# Mutating a minibinder against a response regulator receiver domain

The target is a response regulator receiver domain-containing protein from Pseudomonadota.

Target sequence: MKISVLVVEDDAFIRMDAVEIVQSAGYEVFEAANADEAIVRLEQYPAIAIVLTDVEMPGSMNGIQLAFAIRDRWPPIHVIVVSGRMRPGADELPEYVPFIAKPYQPAQIEAALRAAA

Starting binder: NSDERSKRVFRELKKKLRKYYLPGVNYMQYLKERGGDTKTEEAKAKRKEMIKLHKEIIKAIKEALKEISNPKLRAIAKRFLKIIQDYLKELKSQ

Here is the predicted structure of the unmutated complex.
């Protein structure tokens, strides 16, 4: 069975581009436009093993807050964080959460997914 | 064969989107996050540039669709087209 990845990104174009990269790499992909939708997907689809989330998102939580919530509620899930802003400090993310700067190349996403799988 | 041609055309379209369009989208998000002043001459020039870019990308997607026969790839390209058309409409309304 394919490994399932949740892509969390509020910009529709950036989200669709990320979805296409993940799908082309051979993963099953789910989408969310914000943290609230991401939580719904995680509750709905227990097979989700990897979350690729943007940091800068409007709503109840940003991507860093979402990463902590996932660690607390779904500890086996690997979280990968992307951001167009300055790199977060080491203590601003949960342990073992890699960071990718936007804009990114497909190879960067593919490598992070492979490392998390 | 037509499926392999579809994949090649789609791959080239994606390269154009990533090279020329995605950096502009990311830059606009960066400006919004900094609370950018939309009244400056810099902001006005950037909006005009982005409108032109959106029109060029829309044309490129429509041309690619003439050569993409694979139904799944067609659906993906049409979804990109819709998203970019919506962004263009929003840009023109500012």
């Amino acid at each position: 069975m394919k490994i399932s990845v949740l892509v969390v990104e509020d910009d529709a174009f950036i989200r669709m581009d990320a979805v296409e990269i993940v799908q082309s790499a051979g993963y099953e992909v789910f989408e969310a436009a914000n943290a609230d939708e991401a939580i719904v997907r995680l509750e709905q689809y227990p097979a989700i093993a990897i979350v690729l989330t943007d940091v800068e998102m409007p709503g109840s939580m940003n991507g860093i807050q979402l990463a902590f919530a996932i660690r607390d509620r779904w500890p086996p899930i690997h979280v990968i964080v992307v951001s167009g802003r300055m790199r977060p400090g080491a203590d601003e993310l949960p342990e073992y959460v890699p960071f990718i700067a936007k804009p990114y190349q497909p190879a960067q996403i593919e490598a992070a997914l492979r490392a998390a799988a | 064969n037509s499926d392999e041609r579809s994949k090649r055309v789609f791959r080239e379209l994606k390269k154009k989107l990533r090279k020329y369009y995605l950096p502009g989208v990311n830059y606009m998000q960066y400006l919004k996050e900094r609370g950018g002043d939309t009244k400056t001459e810099e902001a006005k020039a950037k909006r005009k540039e982005m409108i032109k870019l959106h029109k060029e990308i829309i044309k490129a997607i429509k041309e690619a669709l003439k050569e993409i026969s694979n139904p799944k790839l067609r659906a993906i390209a049409k979804r990109f087209l819709k998203i970019i058309q919506d962004y263009l409409k929003e840009l023109k309304s500012q």

All structures and mutation effects here come from computation, not from experiment.

## Helices 1 and 3 of the binder

The first trial is Arg18Lys+Tyr87Leu. Arg18 forms salt bridges with target Asp17 and Glu20 and rests against Ile21 and Pro106. Tyr87 packs on target Phe13 and hydrogen-bonds to Asp11 and the backbone of Ala12 and Phe13. Predicted binding is much weaker than for the starting design, which remains the reference. No reliable pose emerges, and either mutation could be responsible.

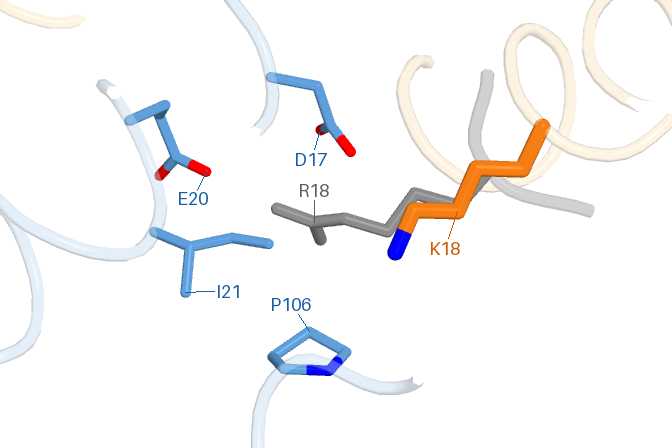
Arg18Lys near target Asp17, Glu20, Ile21 and Pro106, with the old side chain gray, the new one orange and target residues blue. Dashes in these pictures mark polar contacts in a single prediction; the text counts only contacts that most of the models share.

Arg11Lys+Met28Val changes two helix 1 residues with no steady target contact. The pair is computed to be favorable and becomes the reference. Neither new residue engages the target, but binder Arg18 gains a hydrogen bond to the backbone of target Tyr104, suggesting an indirect effect.

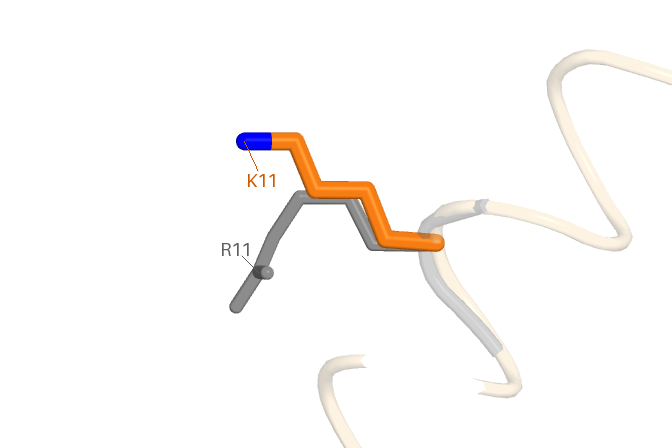
Arg11Lys, with no target residue close enough to draw.

Ile83Val shortens a helix 3 side chain that lies against target Ala12, Phe13 and Met16. This is predicted to be very damaging, so Ile83 stays. Valine no longer reaches Met16, and binder Ile76 loses it too. Isoleucine's extra carbon probably helps fill this hydrophobic patch.

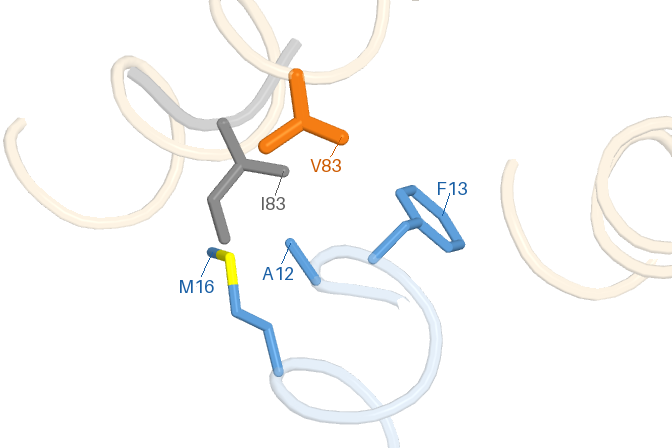
Ile83Val with target Ala12, Phe13 and Met16.

In Phe10Lys+Leu22Val, the original residues pack on target Glu20 and Phe13, respectively. The variant is predicted to bind far more weakly and is dropped. Without a dependable pose, contacts cannot tell us which mutation matters.

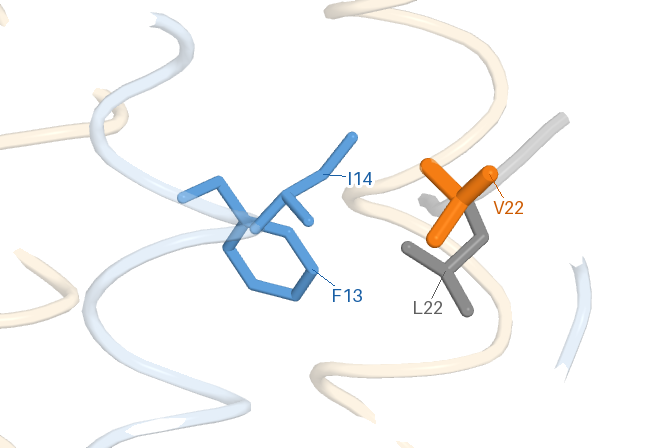
Leu22Val, laid onto the earlier design's pose, with target Phe13 and Ile14.

Next comes Phe80Arg+Ile84Leu. Phe80 covers target Phe13, Met16 and Asp17, while Ile84 only grazes Phe13. The pair is computed to be strongly unfavorable, leaving the reference unchanged. The model finds no convincing placement. Burying a charge against Phe13 and Met16 could be costly, though this trial does not isolate that effect.

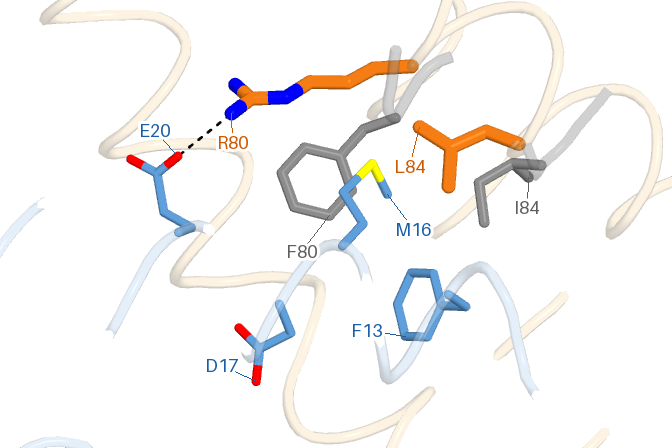
Phe80Arg+Ile84Leu with target Phe13, Met16, Asp17 and Glu20.

## Around target Phe13 and the nearby loops

Asn26Tyr replaces a helix 1 residue that makes no lasting contact. Predicted binding is stronger, and this becomes the reference. The tyrosine packs on target Ile14, Lys102 and Pro103, while binder Gln29 gains a hydrogen bond to Lys102. The ring likely covers nonpolar surface that asparagine cannot reach.

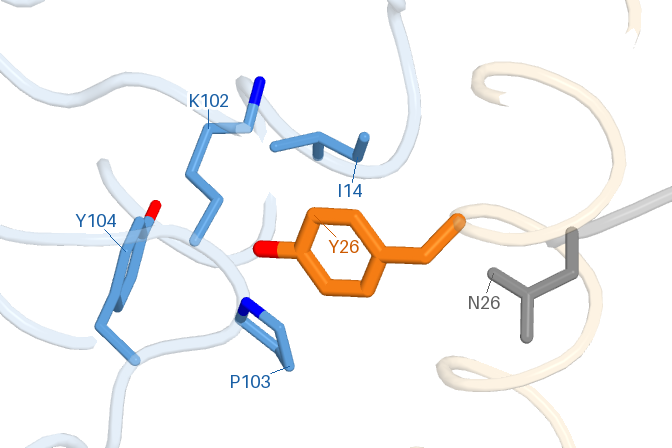
Asn26Tyr, with the old binder laid onto the new pose, beside target Ile14, Lys102, Pro103 and Tyr104.

Ile84Met alters a residue packed against target Phe13. The model predicts much weaker binding, so isoleucine is retained. Methionine still touches Phe13, and binder Lys14 loses its packing on target Glu20. That hardly explains so large an effect, although a more flexible side chain may fit less snugly.

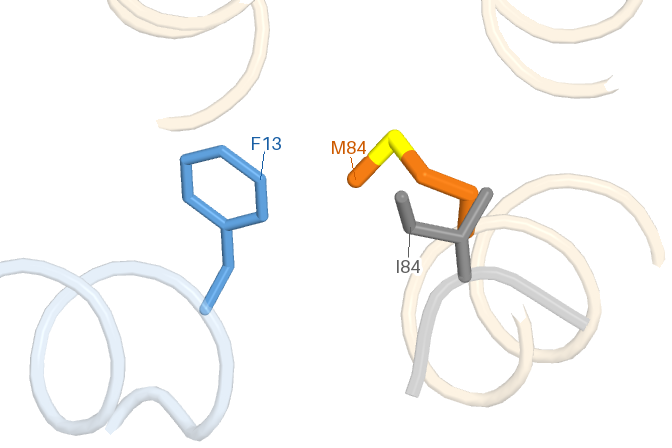
Ile84Met with target Phe13.

Lys14Asn+Glu33Tyr changes a lysine that forms a salt bridge with target Glu20 and a glutamate that sits against the like-charged target Glu56. The combination is predicted to be highly damaging and is discarded. Tyr33 hydrogen-bonds to target Asp10, but Asn14 holds no contact, and binder Phe10, Phe80 and Ile83 each lose packing. The missing salt bridge plausibly contributes.

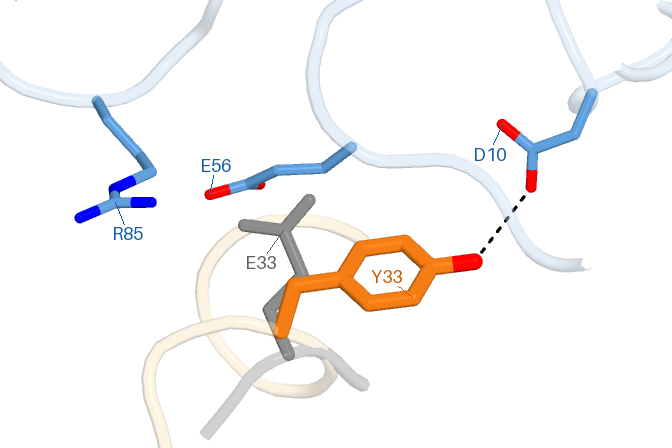
Glu33Tyr with target Asp10, Glu56 and Arg85.

Gly24His adds a side chain where the binder has no steady target contact. It is predicted to be advantageous and joins the reference. Histidine makes no consistent contact in this model either, so the interface offers no explanation. Replacing glycine may steady the helix.

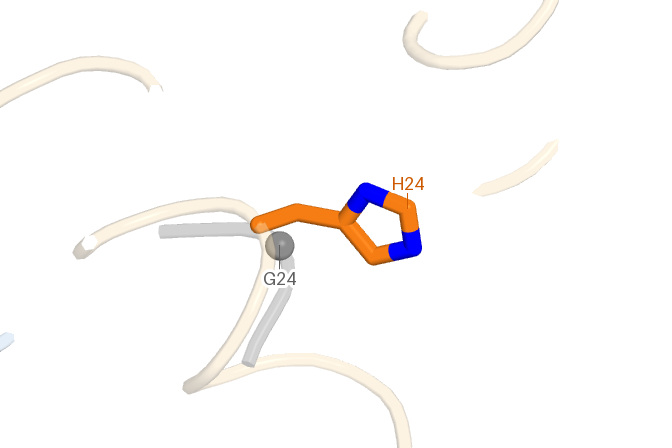
Gly24His, with no target residue near enough to show.

## Binder position 87 and the edges of the interface

Phe10Tyr+Tyr87Trp enlarges two aromatics. Phe10 rests on target Glu20, and Tyr87 still bonds to target Asp11 and the backbone of Ala12 and Phe13. Predicted binding is far weaker, and the reference stands. Tyr10 hydrogen-bonds to Glu20, but Trp87 loses tyrosine's contacts, and binder Gln29 loses its bonds to target Glu9 and Lys102. The bulkier ring may fit poorly, though the mutations are not separated.

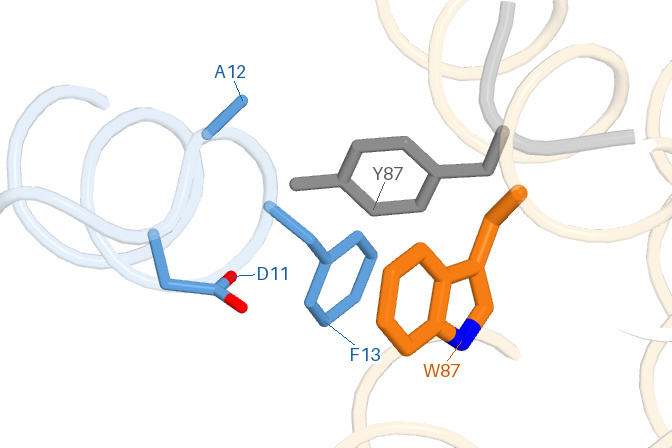
Tyr87Trp with target Asp11, Ala12 and Phe13.

Glu33Tyr+Tyr87Leu pairs two mutations seen earlier. Glu33 lies near the acidic target Asp54 and Glu56 and makes a backbone hydrogen bond with Arg85, while Tyr87 has the contacts just described. The result is computed to be unfavorable and is not kept. Tyr33 bonds to target Asp10 and packs on Glu56 and Met57, but Leu87 only brushes Phe13. In this pose, the gains may not offset the lost hydrogen bonds.

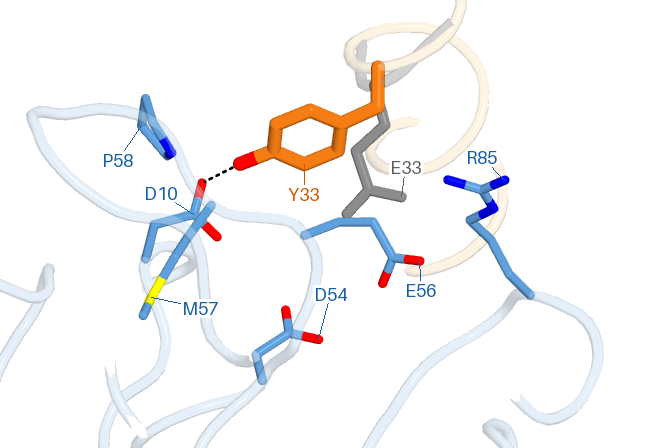
Glu33Tyr with target Asp10, Asp54, Glu56, Met57, Pro58 and Arg85.

Leu22Val+Tyr87His changes two residues that both pack on target Phe13, with Tyr87 also supplying its hydrogen bonds. This variant is predicted to bind more tightly and becomes the reference. The pose shifts: His87 has no steady contact, and Val22 moves onto target Pro103. Binder Tyr20 picks up target Phe13, and binder Tyr21 gains Pro103 and a hydrogen bond to the Tyr104 backbone. Meanwhile, binder Tyr26 leaves target Ile14 and Lys102. The new arrangement apparently makes Tyr87's bonds dispensable, but neither mutation can be credited alone.

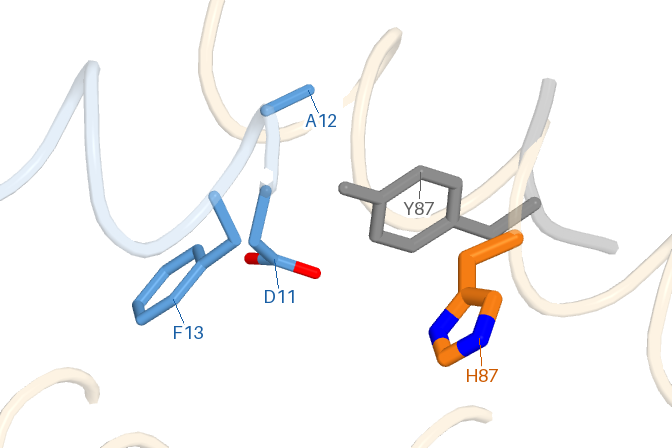
Tyr87His with target Asp11, Ala12 and Phe13.

## The target helix bearing Met16 and Glu20

In Gln29Val+Phe80Val, Gln29 starts against target Gly84, and Phe80 spans target Phe13, Met16, Asp17 and Glu20. Predicted binding is weaker, so both originals stay. Val29 keeps Gly84, but Val80 reaches only Phe13 and Met16, and binder Arg18 loses its bond to target Tyr104. Reduced coverage at position 80 is a plausible cause.

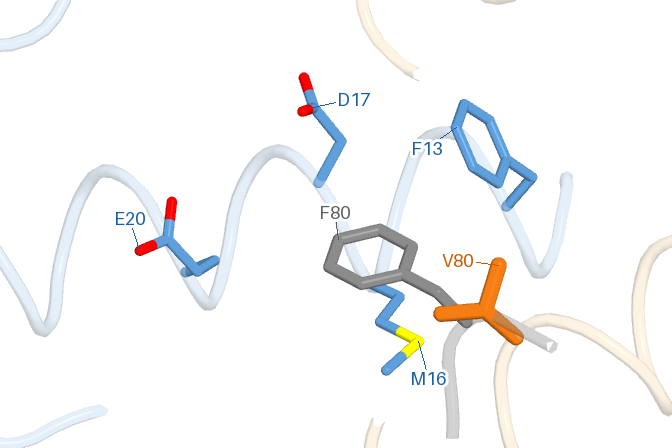
Phe80Val with target Phe13, Met16, Asp17 and Glu20.

Phe80Asn changes that same broadly packed ring on its own. It is computed to be very unfavorable and is set aside. Asparagine touches only target Met16, and binder Tyr21 slips off target Phe13. A small polar group is probably a poor cover for this hydrophobic surface.

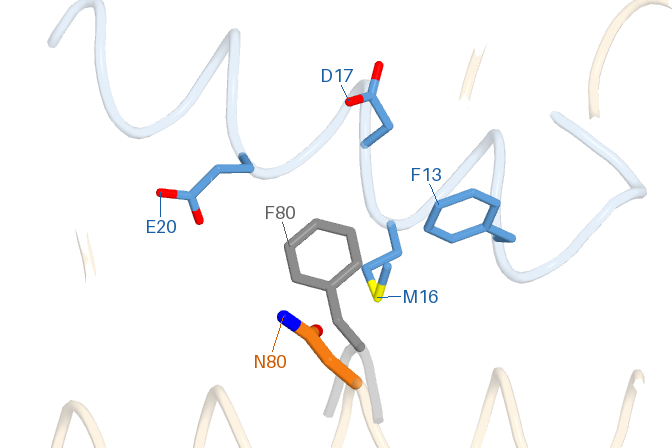
Phe80Asn with target Phe13, Met16, Asp17 and Glu20.

Phe10Leu swaps a ring that now only skims target Glu20. The variant is predicted to bind more weakly, and Phe10 remains. Leucine has no steady contact, while binder Ile76 gains Glu20. These small changes leave the result largely unexplained.

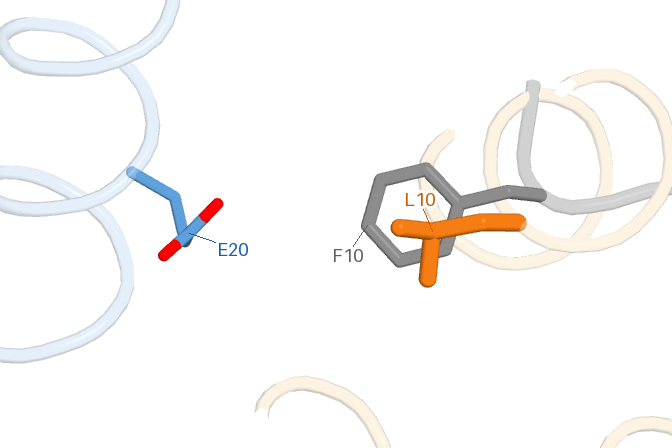
Phe10Leu with target Glu20.

Phe80Met+Ile84Leu changes the ring spanning target Phe13, Met16, Asp17 and Glu20, along with the isoleucine on Phe13. The pair is predicted to be damaging and is not adopted. Leu84 keeps Phe13, but Met80 retains only Met16. Hydrophobicity alone seems insufficient at position 80, although Leu84 may share the cost.

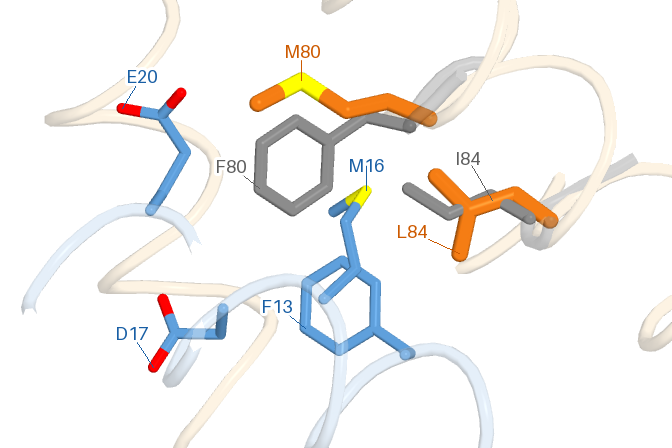
Phe80Met+Ile84Leu with target Phe13, Met16, Asp17 and Glu20.

## What the target wants

The best design carries Arg11Lys+Leu22Val+Gly24His+Asn26Tyr+Met28Val+Tyr87His. It has a confidently modelled interface, and its predicted binding is much stronger than the starting binder's.

Final binder: NSDERSKRVFKELKKKLRKYYVPHVYYVQYLKERGGDTKTEEAKAKRKEMIKLHKEIIKAIKEALKEISNPKLRAIAKRFLKIIQDHLKELKSQ

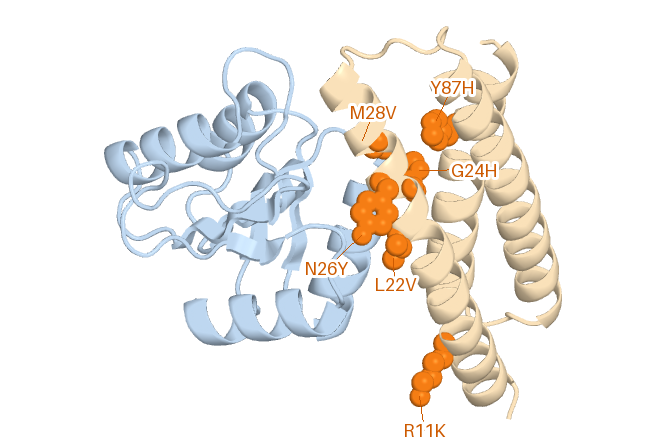
The final complex, with the target pale blue, the binder pale orange and side chains that differ from the start as orange spheres.

The predictions favor close hydrophobic packing around target Phe13 and Met16, with a phenylalanine ring at binder position 80 and isoleucines at 83 and 84. Binder Tyr20 and Tyr21 also cover Phe13. Against target Pro103, they favor the aromatic and aliphatic side chains of binder Tyr21, Val22, Val25 and Tyr26. In the final pose, binder His24 reaches target Phe13 and Ile14 and hydrogen-bonds to Asp11.

Positive charges complement the surrounding acids. Binder Lys14 pairs with target Glu20, Arg18 with Asp17, Lys32 with Asp10 and Asp54, and Arg79 with Glu31, though none is tested alone. Binder Arg18 and Tyr21 also bond to the backbone of target Tyr104.

The predictions argue against smaller or polar residues at binder position 80, shortening Ile83, methionine at 84 and replacing Phe10. Positions 22 and 87 appear to depend on context, so changes there are best judged together with the pose they produce.